# Mutating a minibinder against a PilZ domain-containing protein

A methionine on a β-strand stands out at this site, offering a flexible, nonpolar side chain close to a glutamine, a histidine and a serine. It belongs to the target, a PilZ domain-containing protein from Streptosporangiaceae, of which the sequence shown may be a single domain.

Target sequence: MSHLPLPKSALYVCVDDDTGHRSRLEAITADTIVIAAPADAKKLVAAEVGSHLTVSWINEDGRVVLPVLLERITTGPAERWHLRPLGEPRQAGRRRHERGGGGEKMRISTLTAQPAVTFNSTLLDLSEKALRCWAPASDIAVGEELHVQVMLSTGVLSHIGKVTIVREAPDGIGQHIVVSFHSLPAPTVQIIRRYLFVWSSRQTRQTEHATAPDTAGADADPASQARQPERTAAPARL

Starting minibinder, 79 residues: LIIDGVRIRLLPLFTEFDGDEYLILSTLFRNDDGDTKEFVNVFELPPGVDESDVRVDVTITGIDADNLDTIEVEATLHI

Modelled complex:
């Protein structure tokens, strides 16, 4: 059994390690993967029938990549790309769990402190293994158990985790803490996984608007901007 | 709040999402051995409701410090 995503799932199409163009899985046959035409397909490095491309998605073990051949493009009610796998799906890199997201309001409560401390925070980023958030200057220490609550676009994350990192916040006000999860229920893992897919899709769309002409609905124009800046979790910057 | 050796915490979060307002209520149970059990209730709120006007009635049954899986929680929102 291949670990392909379910139909209607988001996936990304790119050349090499360039910024992925969002698409949707439409169908899987014995040796063909059918997808929607990727966003901004005309900027996909002059992709044409016969091109070698890379498809990627996230599964429970991290980012998966699959090299494919673009065999055919059809124009029914909607344009569809027909891809042939050129090998086996492969787990990419050593990082098994993508980090992303941020901005959601959070509530954090101590479990063992007396008196109990509860404060509001903001999510800085999230993975299937941990979240990072702001905390006021306080007695929160590595090893402390915290209850964390956050409403994500894909559902509620509510869990008891352990503080594994405490760092002074870059602006000197408060701290950035990492709360590591222990034994997340499978439904919660799926909530996080879907959230990260949605967030990653927005980042790709933001990059497209920053690097491409603002021509939604316009036809192809060869004045494309093919280069992409760096992508994922940029740990340090002001 | 401690009942029959089980510590009980009610942890509300008022938040908005996609233009709608929500109350997320976590009811957390912990015994002296460090075992935990959590129930999560999500309530969509009418627009513009003040947090101070929101009340949730929580009914808890089956508290047992030796088996947290017997606990059941029912929560009802009142505006």
């Amino acid at each position: 059994m291949s670990h392909l995503p379910l139909p209607k799932s988001a996936l990304y199409v790119c050349v090499d390690d360039d910024t992925g163009h969002r698409s949707r899985l439409e169908a899987i046959t014995a040796d063909t993967i059918v997808i929607a035409a990727p966003a901004d397909a005309k900027k996909l490095v002059a992709a044409e029938v016969g091109s070698h491309l890379t498809v990627s998605w996230i599964n429970e073990d991290g980012r998966v990549v699959l090299p494919v051949l673009l065999e055919r493009i059809t124009t029914g009610p909607a344009e569809r790309w027909h891809l042939r796998p050129l090998g086996e799906p492969r787990q990419a890199g050593r990082r098994r769990h993508e980090r992303g997201g941020g901005g959601e309001k959070m509530r954090i409560s101590t479990l063992t402190a007396q008196p109990a401390v509860t404060f509001n925070s903001t999510l800085l980023d999230l993975s299937e293994k941990a979240l990072r958030c702001w905390a006021p200057a306080s007695d929160i220490a590595v090893g402390e158990e915290l209850h964390v609550q956050v409403m994500l676009s894909t559902g509620v994350l509510s869990h008891i985790g352990k503080v594994t990192i405490v760092r002074e916040a870059p602006d000197g006000i408060g701290q950035h803490i990492v709360v590591s999860f222990h034994s997340l229920p499978a439904p919660t893992v799926q909530i996080i996984r879907r959230y990260l897919f949605v967030w990653s899709s927005r980042q790709t769309r933001q990059t497209e608007h920053a690097t491409a002409p603002d021509t939604a609905g316009a036809d192809a124009d060869p004045a494309s901007q093919a280069r992409q800046p760096e992508r994922t979790a940029a740990p340090a910057r002001l | 709040l401690i009942i029959d050796g089980v510590r009980i915490r009610l942890l509300p979060l008022f938040t908005e999402f996609d233009g709608d307002e929500y109350l997320i209520l976590s009811t957390l149970f912990r015994n002296d051995d460090g075992d935990t059990k959590e129930f999560v209730n999500v309530f969509e709120l009418p627009p513009g409701v003040d947090e101070s006007d929101v009340r949730v009635d929580v009914t808890i049954t089956g508290i047992d410090a030796d088996n947290l899986d017997t606990i059941e929680v029912e929560a009802t929102l009142h505006i």

Structures and outcomes are computed, not measured, with each effect on binding read from a predicted complex and its interface. Every candidate is made from the best design so far, called the parent, and compared with it. Mutations always refer to the binder.

## N41F

Predicted affinity decreases with N41F, which replaces a small polar amide on the binder's third strand with an aromatic ring. Neither the starting design nor the candidate docks reliably, so contacts offer no explanation.

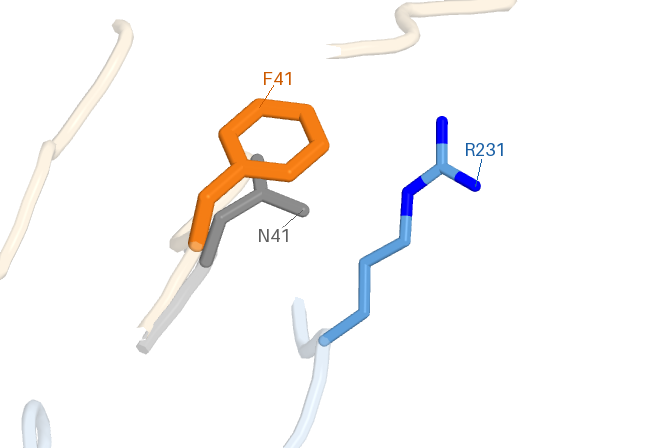
N41F near target Arg231, with the parent laid onto the new pose, the old side chain in gray, the new one in orange and the target in blue. Only one of the repeated predictions is pictured each time, with dashes for its possible hydrogen bonds; the text goes by what most predictions agree on, which may be fewer bonds.

## L11V

L11V leaves predicted affinity about the same. This first-strand side chain becomes shorter but stays nonpolar, and the binder's placement remains uncertain. The parent keeps Leu11.

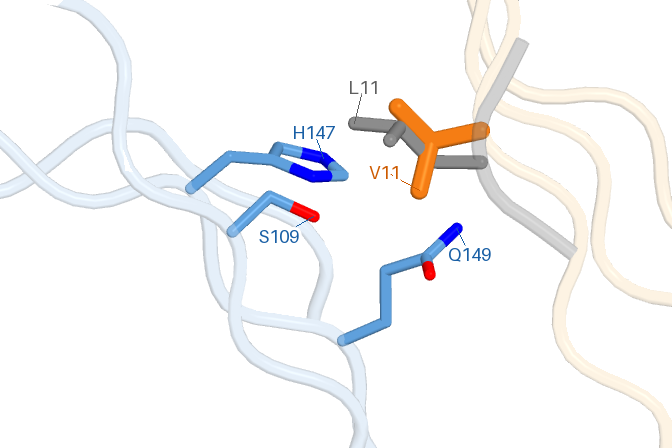
L11V with target Ser109, His147 and Gln149.

## Y22V

The Y22V candidate is predicted to bind more weakly. Valine suits a β-strand but has much less surface than the tyrosine it replaces on the second strand. That loss may matter, though neither design has a dependable pose to show it.

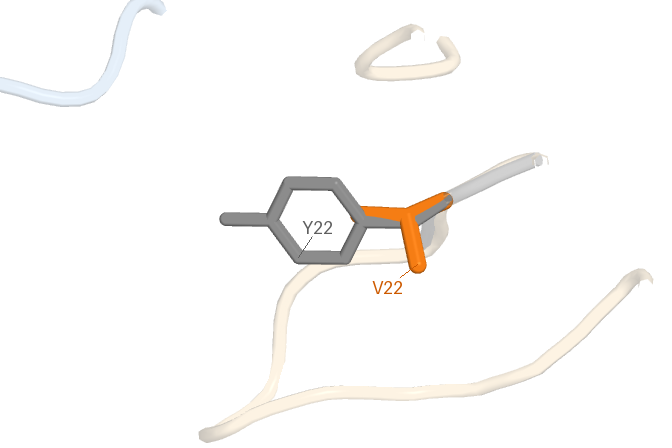
Y22V with the parent laid onto the new pose and no target residue close enough to draw.

## E38D

The predicted effect of E38D, on the third strand, is neutral. Whereas the parent has no settled placement, the candidate's Asp38 hydrogen bonds to target His147 and Ser158. The shorter side chain retains a carboxylate, which suits these polar partners, but without a predicted gain the mutation is not kept.

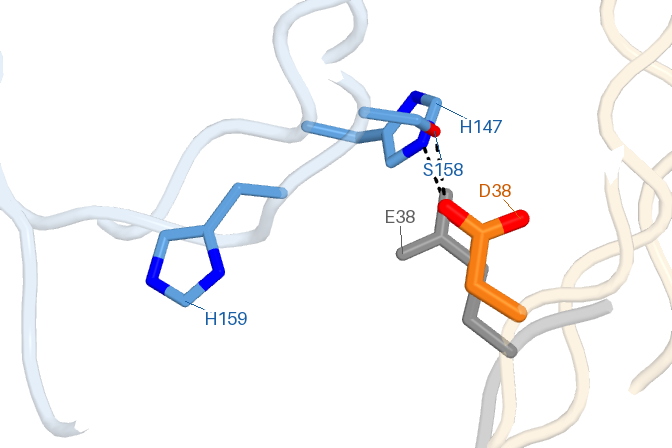
E38D with target His147, Ser158 and His159.

## T15V

T15V has a negative predicted effect. It swaps a hydroxyl for a methyl on the first strand while preserving the branched shape. The hydroxyl may be useful, but both poses are too uncertain to reveal a partner for it.

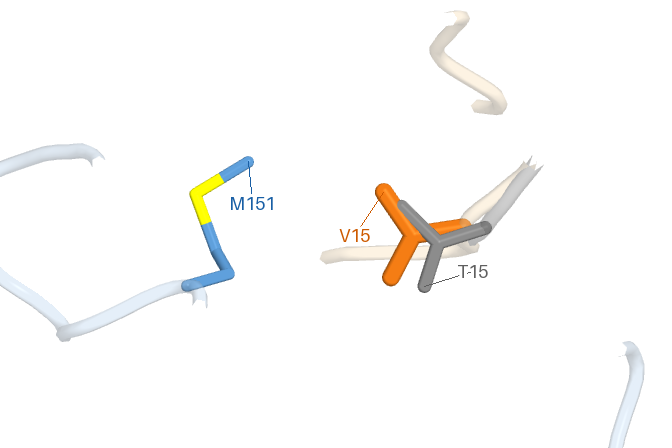
T15V near target Met151, with the parent overlaid on the new pose.

## E38H

With E38H, predicted affinity decreases. The binder is not reliably placed before or after this third-strand acid becomes a mostly neutral ring. Since aspartate is tolerated here, the lost negative charge is a plausible cause.

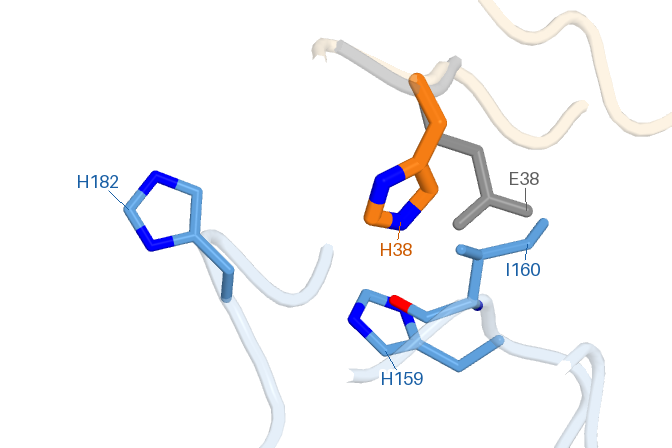
E38H near target His159, Ile160 and His182, with the parent overlaid on the new pose.

## L13D+R30N+E38Q

The combination L13D+R30N+E38Q is predicted to bind more weakly. It puts an acid in place of a first-strand leucine and removes a positive charge from the second strand and a negative one from the third. Docking stays unresolved, and no single mutation can be blamed.

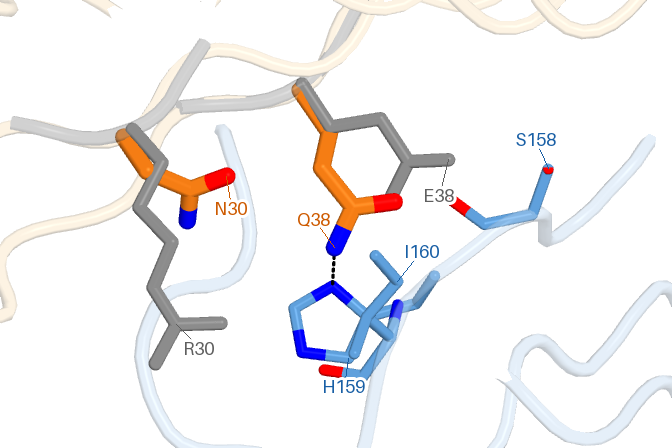
R30N+E38Q near target Ser158, His159 and Ile160, with the parent laid onto the new pose.

## E38N

The predicted effect of E38N is negative. There are no trustworthy contacts to compare, but the chemistry is informative: asparagine is nearly the size of the tolerated aspartate and lacks its charge. Together with the histidine and glutamine candidates, this suggests that binder position 38 prefers an acid.

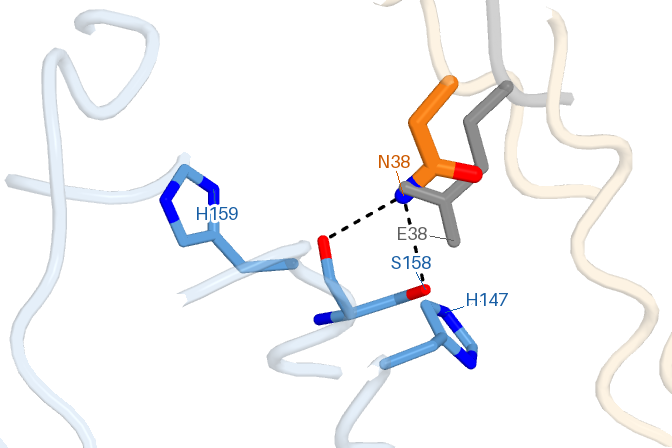
E38N with target His147, Ser158 and His159.

## I24F

Predicted affinity decreases when I24F puts an aromatic ring on the second strand. Both side chains are hydrophobic, so size or shape may be the difficulty, although neither complex is modelled firmly enough to tell.

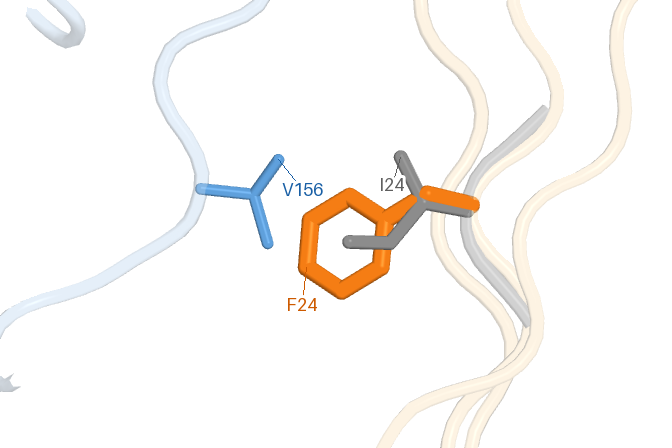
I24F near target Val156, with the parent superimposed on the new pose.

## L28V

L28V gives a candidate that is predicted to bind more weakly. This second-strand residue remains nonpolar but loses reach and branches closer to the backbone. No pose is secure enough to show what the shorter side chain misses.

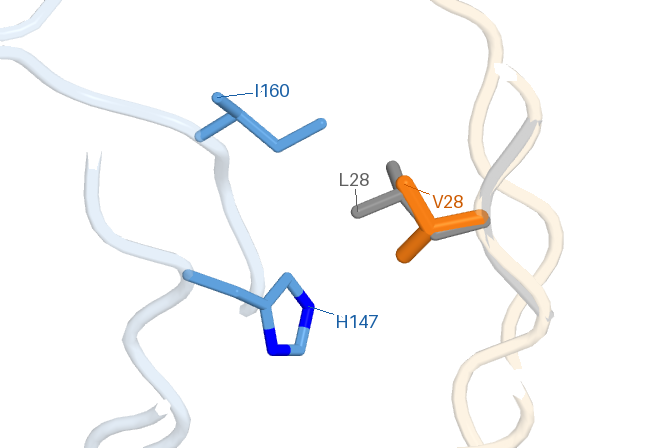
L28V near target His147 and Ile160, with the parent superimposed on the new pose.

## R7E+I24Q+L25E

Together, R7E+I24Q+L25E have a negative predicted effect. They reverse a charge on the first strand and make two hydrophobic second-strand positions polar. Either binding or the binder's own fold could suffer, and the uncertain poses cannot separate these possibilities.

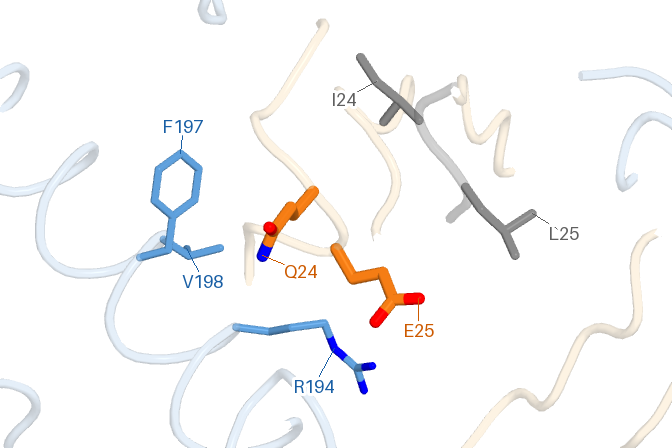
I24Q+L25E near target Arg194, Phe197 and Val198, with the parent laid onto the new pose.

## L28T

Predicted affinity decreases with L28T, and the binder's placement is still undefined. Threonine, like valine, is short and β-branched. That both fare poorly suggests that leucine's length or shape matters at this second-strand position, beyond its being nonpolar.

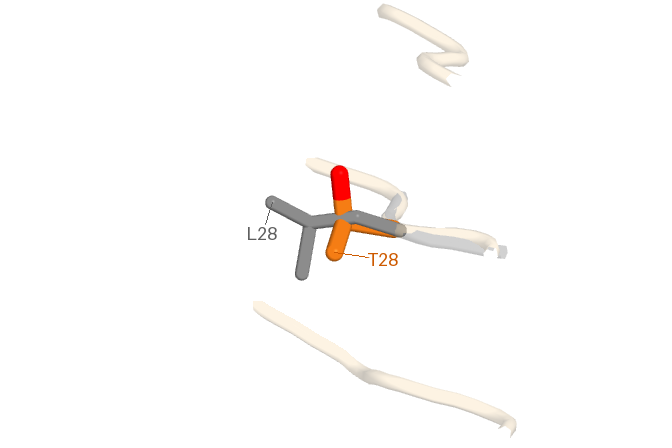
L28T with the parent overlaid on the new pose and no target residue near enough to show.

## S26Y

The S26Y candidate is predicted to bind more weakly. Tyrosine keeps a hydroxyl on the second strand but carries it at the end of a bulky ring. Crowding is possible, though no reliable pose confirms it, and the starting design remains the parent.

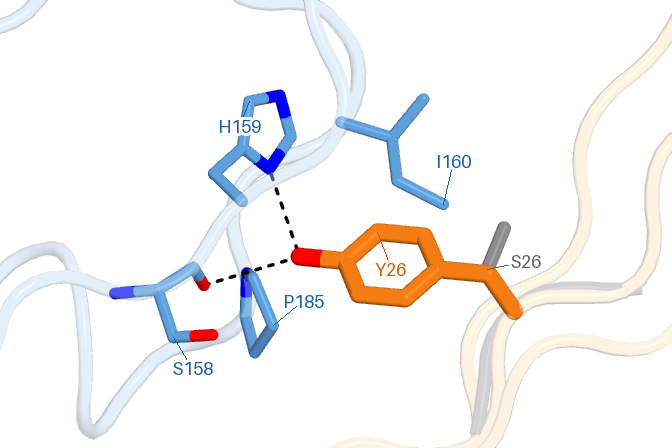
S26Y near target Ser158, His159, Ile160 and Pro185, with the parent overlaid on the new pose.

## L13W

Predicted affinity increases greatly with L13W. With leucine at this first-strand position the binder has no convincing placement, whereas Trp13 rests against target Lys105, Met106 and Arg107 on one strand and Gln149, Val150 and Met151 on another.

A broad ring can cover both nonpolar side chains and the aliphatic stems of lysine and arginine, so it probably anchors the binder across the two strands. This candidate becomes the parent.

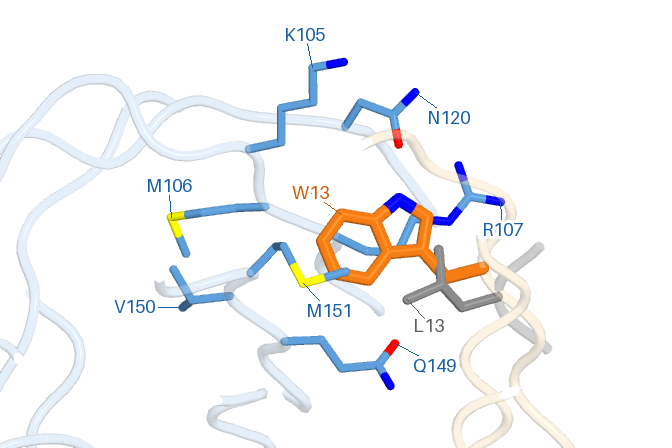
L13W with target Lys105, Met106, Arg107, Asn120, Gln149, Val150 and Met151.

## R9W+F39D+N41F

The R9W+F39D+N41F candidate is predicted to bind more tightly. On the binder's first strand, a hydrogen bond from Arg9 to the backbone of target Thr110 gives way to nonpolar contact between Trp9 and target Leu111. Third-strand positions 39 and 41 have no persistent contact with the target before or after. The pose also shifts, bringing binder Phe17 against target Leu152.

The added hydrophobic packing may explain the gain, but no mutation can be credited separately. All three are carried forward, including N41F, which is unfavorable on its own in the starting design.

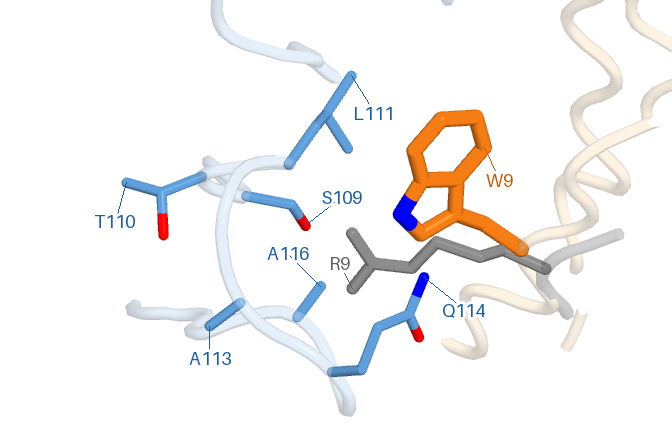
R9W with target Ser109, Thr110, Leu111, Ala113, Gln114 and Ala116.

## L25F

Predicted affinity is essentially unchanged by L25F. Neither side chain at this second-strand position consistently touches the target, yet the pose moves. Binder Ser26 switches its hydrogen bond from target His147 to Gln149, binder Leu28 meets target His147, and binder Phe17 leaves target Leu152. These gains and losses may roughly cancel, and the parent keeps Leu25.

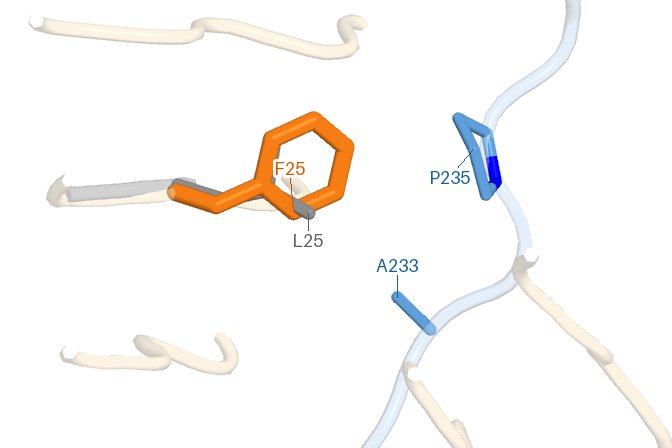
L25F near target Ala233 and Pro235, with the parent laid onto the new pose.

## I24N

I24N has a strongly negative predicted effect. In the parent, second-strand Ile24 lies against target Met151 and Val156, while with asparagine the binder no longer docks reliably. A polar amide is a poor match for those nonpolar partners, so the mutation probably removes an important hydrophobic contact. Ile24 stays.

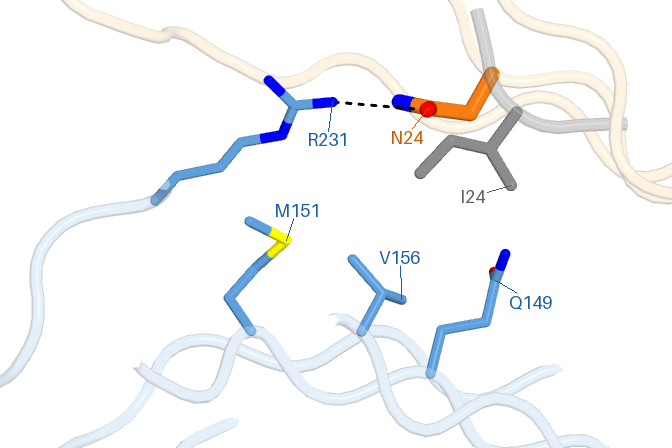
I24N with target Gln149, Met151, Val156 and Arg231.

## W13F

With W13F, predicted affinity increases. The smaller first-strand ring retains contact with target Lys105, Met106, Arg107 and Gln149 but gives up Val150 and Met151. As the pose shifts, binder Leu11 gains a backbone hydrogen bond to target Gln149, and binder Ser26 bonds to target Gln149 and Ser158 in place of His147. A salt bridge between binder Glu16 and target Lys105 is lost.

Phenylalanine may preserve the aromatic anchor that leucine and aspartate lack while letting nearby polar groups pair more favorably. The mutation is kept.

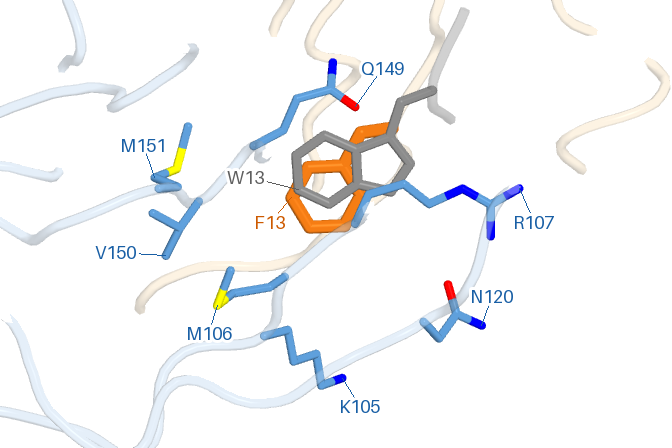
W13F with target Lys105, Met106, Arg107, Asn120, Gln149, Val150 and Met151.

## R9W+L13F+F39D+N41F and what the target wants

The best design overall differs from the start by R9W+L13F+F39D+N41F. It is predicted to bind far more tightly, through a confidently modelled interface.

Final sequence: LIIDGVRIWLLPFFTEFDGDEYLILSTLFRNDDGDTKEDVFVFELPPGVDESDVRVDVTITGIDADNLDTIEVEATLHI

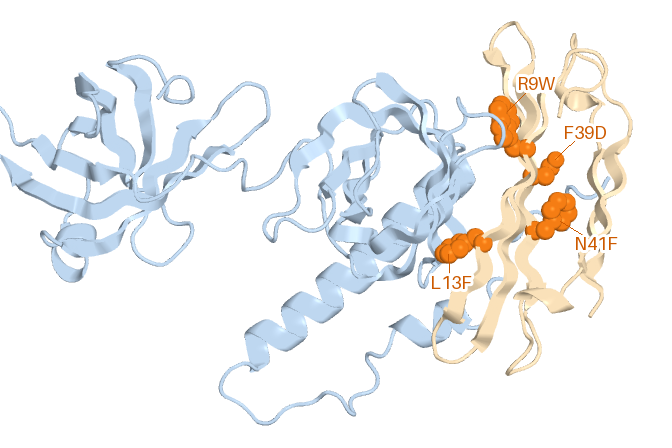
The final complex, with the target in pale blue, the binder in pale orange and the side chains that differ from the start as orange spheres.

The predictions favor an aromatic ring at binder position 13, spanning the target strands that carry Met106 and Gln149, with phenylalanine preferred to tryptophan in the background tested. They also favor covering target Met151, which binder Thr15, Phe17, Tyr22 and Ile24 all touch in the final model. Ile24 additionally reaches target Val156, and its branched aliphatic shape fares better than the aromatic or polar replacements tried.

Elsewhere, binder Leu28 reaches target Leu111 and Ile160, and binder Trp9 also meets Leu111, though its own contribution is untested. Binder Leu11 lies against target Ser109 and His147, at a position where the starting design tolerates valine.

For the polar part of the site, the predictions favor a small hydrogen-bonding residue at binder position 26, facing target Gln149 and Ser158, and an acid at position 38, facing target His147 and Ser158. Binder Arg30 adds a salt bridge to target Glu145.

The clearest change to avoid is a polar residue at binder position 24. The predictions also disfavor valine at 15 or 22, a bulky ring at 24 or 26, a shorter side chain at 28 and loss of the charge at 38, although those comparisons come from designs with uncertain poses.